Interviewer: The target is parvalbumin from Cannabaceae, with this sequence: MGSYLKNQTECVKDNQAQVLWTNDQLAKIFRSHDTNNDGKLSRDELKAAFKYLGSHCSSFRTLRAFNHADGDKDGFIDLSGPELSELVSYAHSCGYKVF

The starting binder is: MSEYLLKFYEEHPKEFKEMFLEIILLILGQPEPSKEEALEAAKYFFDNDKTLSDKERQEWFEMFEYLYDKFYLNQ

This is the structural model for those sequences.
Amino acid sequence: MGSYLKNQTECVKDNQAQVLWTNDQLAKIFRSHDTNNDGKLSRDELKAAFKYLGSHCSSFRTLRAFNHADGDKDGFIDLSGPELSELVSYAHSCGYKVF
Amino acid sequence: MSEYLLKFYEEHPKEFKEMFLEIILLILGQPEPSKEEALEAAKYFFDNDKTLSDKERQEWFEMFEYLYDKFYLNQ
Repeated sequence: MGSYLKNQTECVKDNQAQVLWTNDQLAKIFRSHDTNNDGKLSRDELKAAFKYLGSHCSSFRTLRAFNHADGDKDGFIDLSGPELSELVSYAHSCGYKVF
Repeated sequence: MSEYLLKFYEEHPKEFKEMFLEIILLILGQPEPSKEEALEAAKYFFDNDKTLSDKERQEWFEMFEYLYDKFYLNQ
């Protein structure tokens, strides 16, 4: 069903009237997806977070997020260090709108 | 081809395959494209992502073509 979106990639929004998630809100959203409370986000948890934000291609967003934020390349985003800030900065650049 | 993306793929092959298939399905609505169709879909997808620099766009496009060849031409 998503084939008719013309794929304006969900990370690029040019409508200035729309309200975007703030960095603090994004951080809370990502923290809330640490469902096993191990202080890290797995690939599946991160995909779910991007789907929650409205991504139409969460697998690509997840790979991009790891590319930007996973400094030790272990496949997890540490929530207790700079990786969360890098993840949030990337997600903010994607332009997700508040529902 | 970006050495970083190739190494990243080698460490996470399942995730790259999921991404590849998601892009194909999202743009074309079908899972069995010709190479020409797949590359046109990838170009459309990456050209419309404004978070990518020109260099990143080229690197991800090259990775996508590599994945097409790996998944469909070596099978």

Designer: Every structure and binding outcome here is predicted from a modeled interface, and none is measured.

Interviewer: The first mutant has E15D and E22M. Binder E15 forms a salt bridge with target R43, while E22 lies against target C57 and hydrogen-bonds to S59 and the S58 and S59 backbone. How does it fare?

Designer: It is predicted to fare worse, so the parent sequence stays. D15 keeps the salt bridge, but M22 only grazes the target. Methionine cannot replace a carboxylate's hydrogen bonds, a plausible cost, though either mutation could contribute.

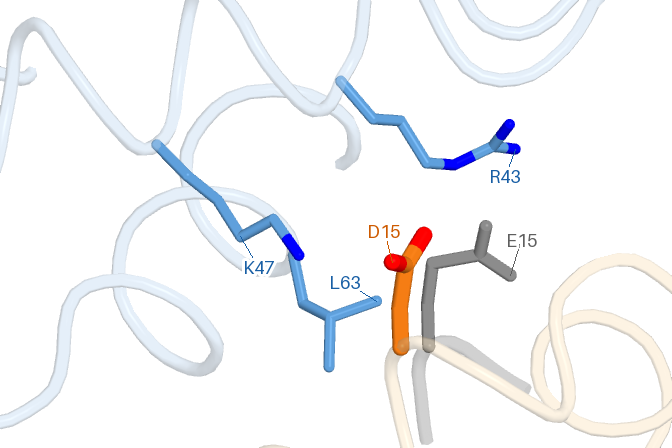
E15D near target R43, K47 and L63, with the old side chain gray, the new one orange and target residues blue. The close-ups each come from a single predicted structure, whose polar contacts are dashed; the description keeps to bonds found in a majority of the models.

Interviewer: E3K reverses a charge that has no steady target contact. Does it improve, impair or maintain predicted binding?

Designer: It likely maintains it, and is not kept. K3 also stays clear of the target, which may explain the tolerance, although binder Y4 loses its hydrogen bond to target K73.

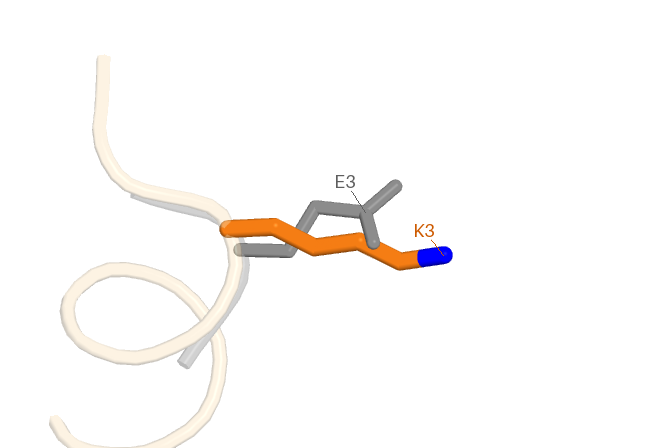
E3K, with no target residue close enough to draw.

Interviewer: Binder L26 rests on target H56, and loop residue K50 on target V12. With L26Y and K50P, would this be a poorer binder?

Designer: No, a better one by prediction, and it becomes the parent sequence. The pose shifts: Y26 covers target H56 and C57, P50 has no steady contact, and binder T51 reaches target Y90. A broader ring or a stiffer loop could help, but their effects aren't separated.

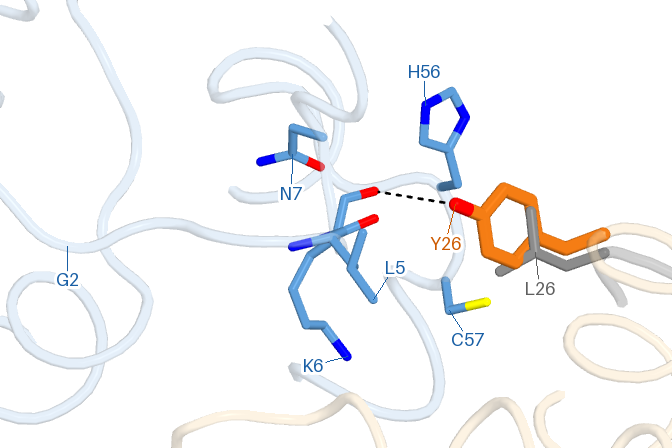
L26Y beside target H56, C57 and nearby residues including L5 and N7.

Interviewer: Next are E15W and E22L. Binder E15 pairs with target R43, and E22 now hydrogen-bonds along the target backbone from S58 to F60. Is this a better binder?

Designer: No, it is predicted to be far poorer, with no reliable placement on the target. Trading both carboxylates for hydrophobic groups probably leaves their polar partners unsatisfied.

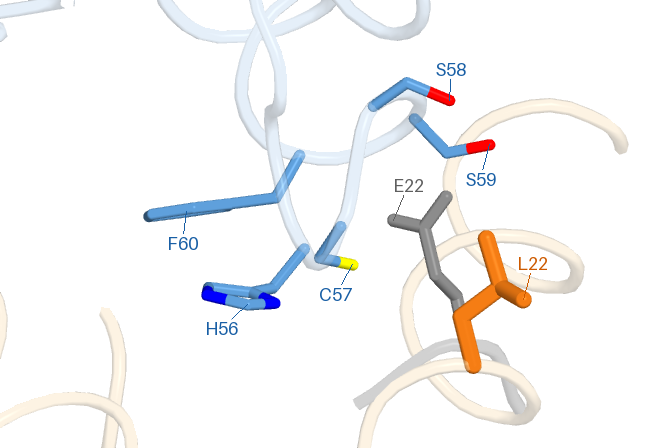
E22L near target H56, C57, S58, S59 and F60.

Interviewer: How does M19E with E22M fare? Binder M19, on the second helix, nestles against target S59, F60 and L63, near E22's hydrogen bonds.

Designer: Far worse in the prediction, which finds no convincing pose. The pair likely puts a charge against a hydrophobic patch while removing one from a site that suits it.

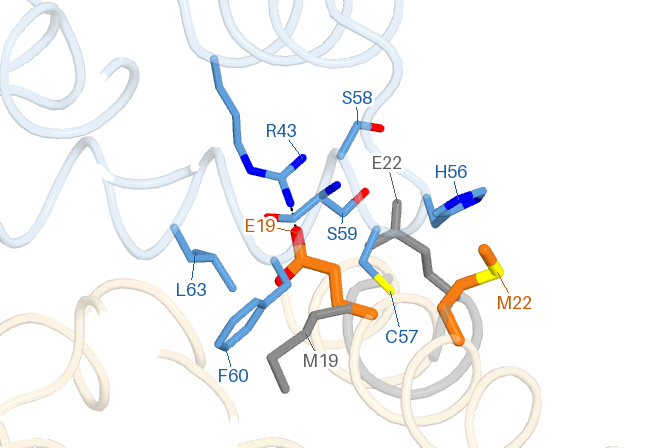
M19E and E22M with target R43, H56 through F60, and L63.

Interviewer: Binder F8 touches target L63, and Y26 touches target H56 and C57. What do you expect from F8Y with Y26L?

Designer: They likely maintain binding, and the parent sequence stays. Y8 adds a hydrogen bond to the target's L63 backbone and touches N67, while L26 keeps only H56. The effects may cancel, or both may be small.

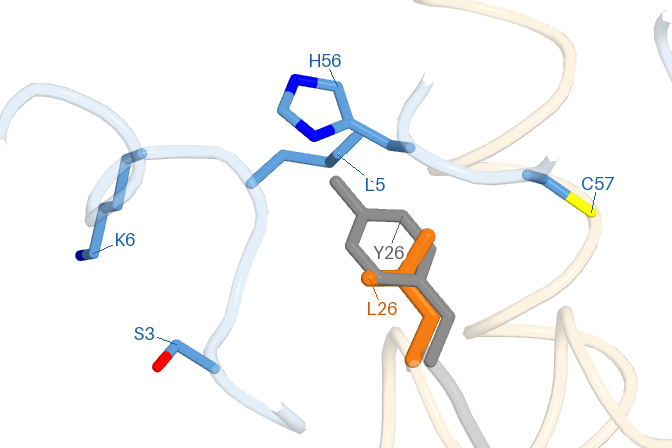
Y26L near target S3, L5, K6, H56 and C57.

Interviewer: Suppose we make L52P, where the binder's loop leucine leans on target R64. Would binding be poorer?

Designer: Yes, poorer in the model. P52 has no steady contact, the pose shifts, and binder Y4 loses its hydrogen bond to target N67. Proline may both remove packing against the arginine's stem and distort the loop.

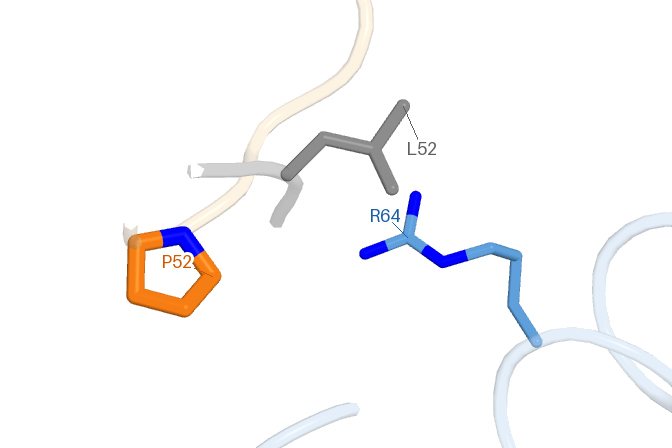
L52P near target R64, with the old binder laid onto the new pose.

Interviewer: Binder F20, in the second helix, makes no lasting target contact. Is F20L a better binder?

Designer: Yes, it is predicted to be, and it becomes the parent sequence. L20 doesn't engage the target either. Binder H12 gains contact with target L63, while E22 loses its bond to the target's F60 backbone. The contacts don't explain the gain; internal repacking might.

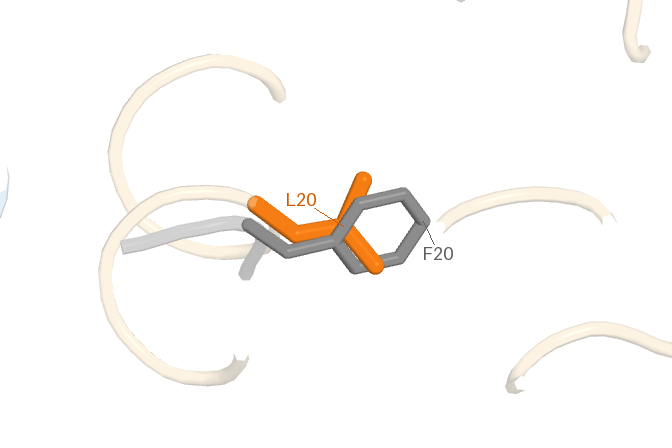
F20L, with no target residue near enough to show.

Interviewer: Binder W60, on the fourth helix, lies across target F60, L63 and R64. How does W60M fare?

Designer: It is predicted to fare far worse. M60 just brushes target F60 and R64, the pose moves, and hydrogen bonds to target N67 and R43 are lost. The broad, rigid indole seems to seat the binder as a flexible chain cannot.

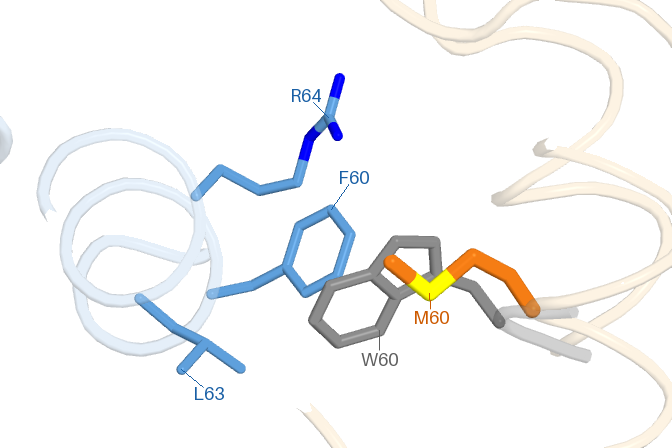
W60M against target F60, L63 and R64.

Interviewer: What about E22M alone, replacing the glutamate that hydrogen-bonds to target S58 and S59?

Designer: It likely impairs binding. M22 keeps only contact with target C57. With the mutation isolated, the lost hydrogen bonds look responsible: a carboxylate suits the exposed backbone NH groups at the start of a target helix.

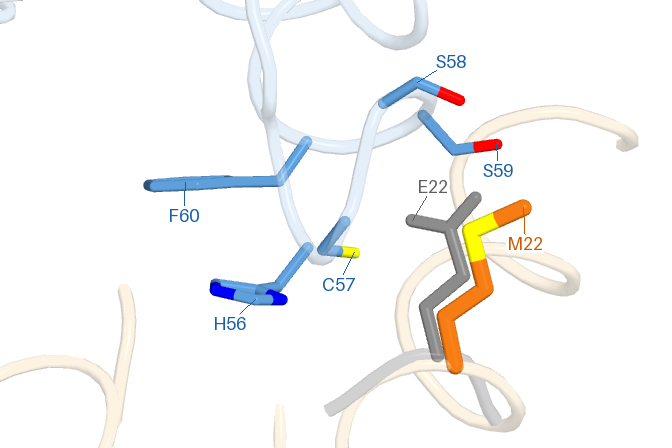
E22M beside target H56 through F60.

Interviewer: Suppose E22S comes with E56D, shortening both that glutamate and the binder's salt-bridge partner for target R64. Is it poorer?

Designer: Yes, it is expected to be. S22 touches target C57 without the hydrogen bonds, and D56 hardly reaches target R64. Both are polar but probably too short, and the cost can't be divided between them.

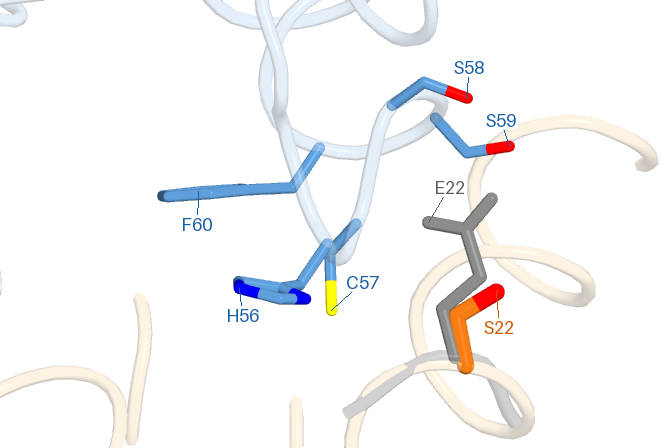
E22S beside target H56 through F60.

Interviewer: Binder Y26 now contacts target T9, H56 and C57, and D49 pairs with target R61. Is Y26L with D49E better?

Designer: No, they're on par in the prediction, so the parent sequence stays. L26 retains H56, while E49 keeps the salt bridge and adds contact with target F60. Binder E56 loses its bridge to target R64, so gains and losses may balance.

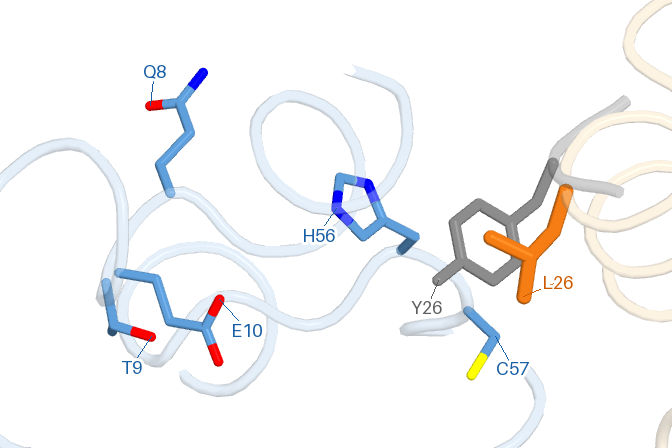
Y26L near target Q8, T9, E10, H56 and C57.

Interviewer: How does F16M fare, replacing the binder ring that sits on target L63?

Designer: Worse, by prediction. M16 scarcely meets L63, binder H12 and E15 lose contact with it, and E15's bridge to target R43 breaks. The ring probably helps position its neighbors.

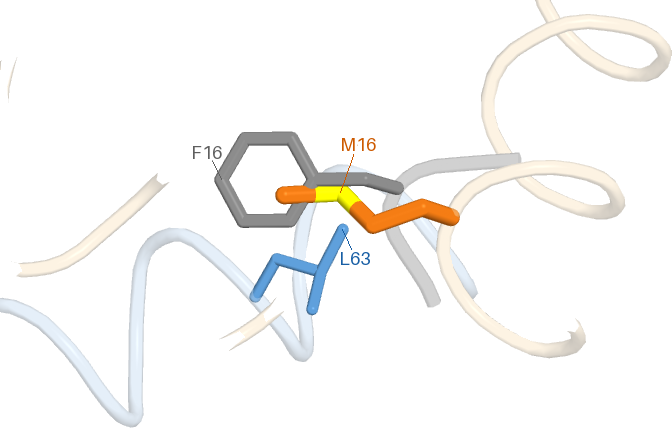
F16M next to target L63.

Interviewer: Binder E10 has no steady target contact, and I23 only skims target C57. What do E10K and I23V do?

Designer: They likely improve binding, and both enter the parent sequence. Their own contacts are unchanged, but binder E15 now rests on target K47 and E22 regains the target's F60 backbone. Binder K14 also nears target K47, and M19 leaves target L63. Any benefit seems indirect and can't be assigned to either mutation.

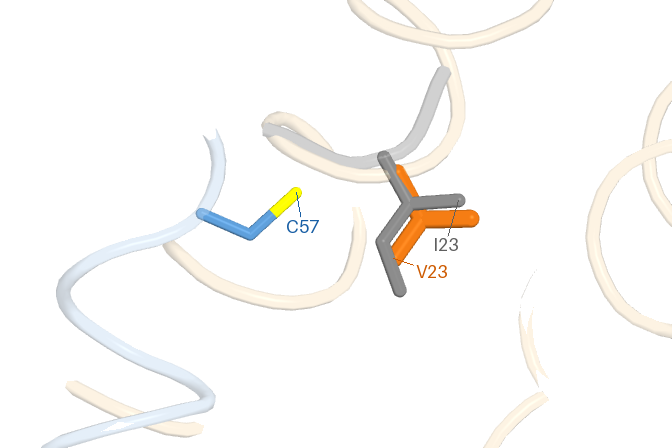
I23V near target C57.

Interviewer: Binder E11 hydrogen-bonds through its backbone to target R43. Would E11K make a poorer binder?

Designer: Yes, a poorer one in the model. K11 has only marginal contact with target R43 and K73, and the hydrogen bond is gone. Those positive neighbors may repel lysine.

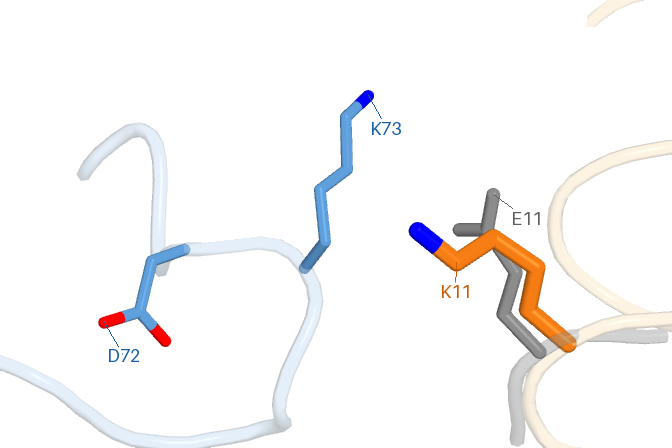
E11K near target D72 and K73.

Interviewer: Binder K14 sits near the like charge of target K47, and L21 has no steady contact. Is K14E with L21M better?

Designer: No, it is predicted to be poorer. Neither new residue engages the target, so no salt bridge replaces the repulsion. Binder E22 loses its bond to the target's F60 backbone, but the cause of the decline is unclear.

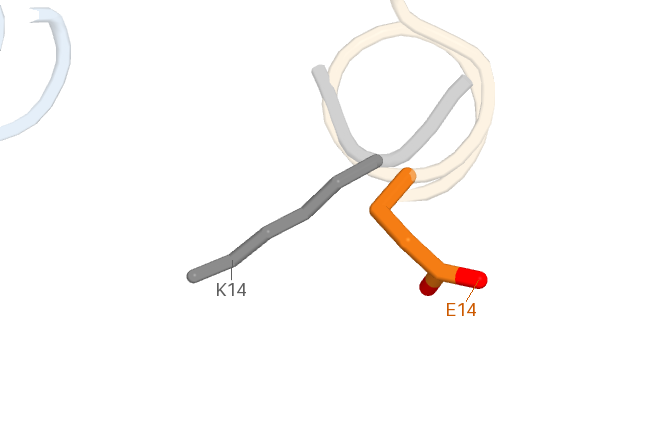
K14E with the old binder laid onto the new pose and no target residue close enough to draw.

Interviewer: How does W60I fare, replacing the tryptophan on target F60, L63 and R64?

Designer: Far worse in the prediction, with no trustworthy pose. As with methionine, hydrophobicity alone seems insufficient without the indole's size and shape.

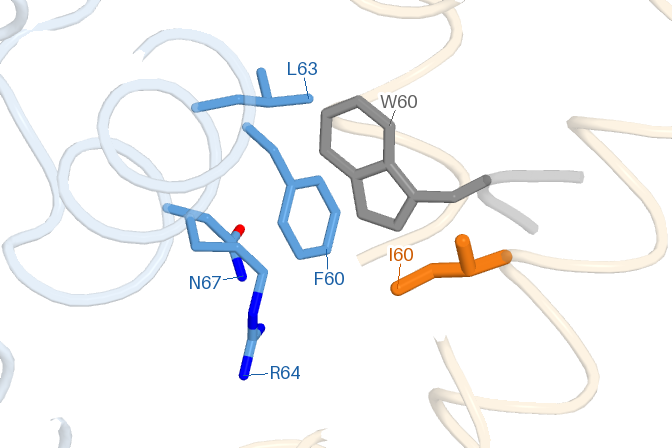
W60I near target F60, L63, R64 and N67.

Interviewer: And K14V with E22L, removing the positive charge near target K47 and the carboxylate at target S58 through F60?

Designer: They likely impair binding greatly. V14 hardly contacts K47, and L22 touches only target C57. Lost hydrogen bonds fit every replacement at binder position 22, though valine may add to the cost.

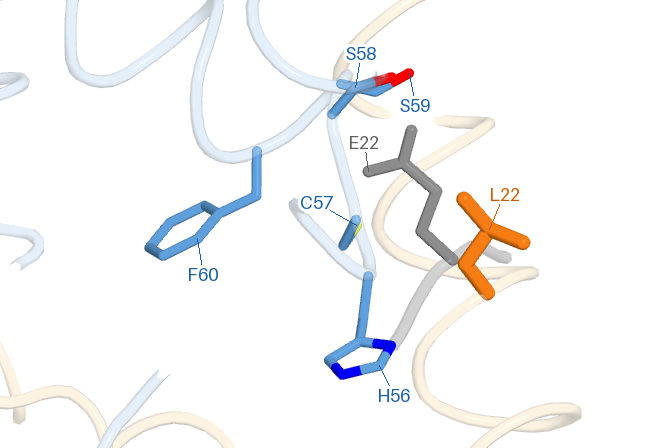
E22L alongside target H56 through F60.

Interviewer: Which design is best overall?

Designer: The one carrying E10K, F20L, I23V, L26Y and K50P, predicted to bind far better than the start: MSEYLLKFYKEHPKEFKEMLLEVILYILGQPEPSKEEALEAAKYFFDNDPTLSDKERQEWFEMFEYLYDKFYLNQ

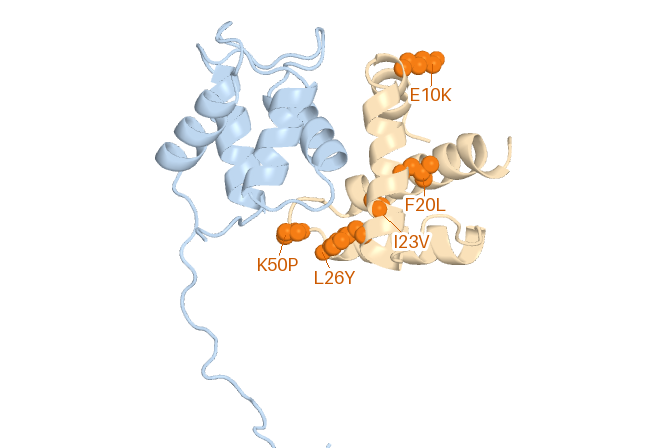
The final complex, with the target pale blue, the binder pale orange and side chains that differ from the start as orange spheres.

Interviewer: What does this target want from a binder?

Designer: The predictions favor hydrophobic cover over target F60 and L63, especially from the rings of binder W60 and F16, joined by F8, M19, F45 and F46. Binder L52 suits the stem of target R64, and position 26 appears to accept tyrosine or leucine.

Around that patch they favor acidic side chains. Binder E22 bonds to target S58 through F60, E15 and E18 face target R43 and K47, and D49 and E56 pair with target R61 and R64, though those salt bridges aren't tested alone. They disfavor hydrophobic or short replacements at binder 22, smaller aliphatic groups at 60, methionine at 16, proline at 52, lysine at 11 and probably charge at 19. The predicted gains come with those core residues intact, largely through mutations at the edge of the interface or outside it.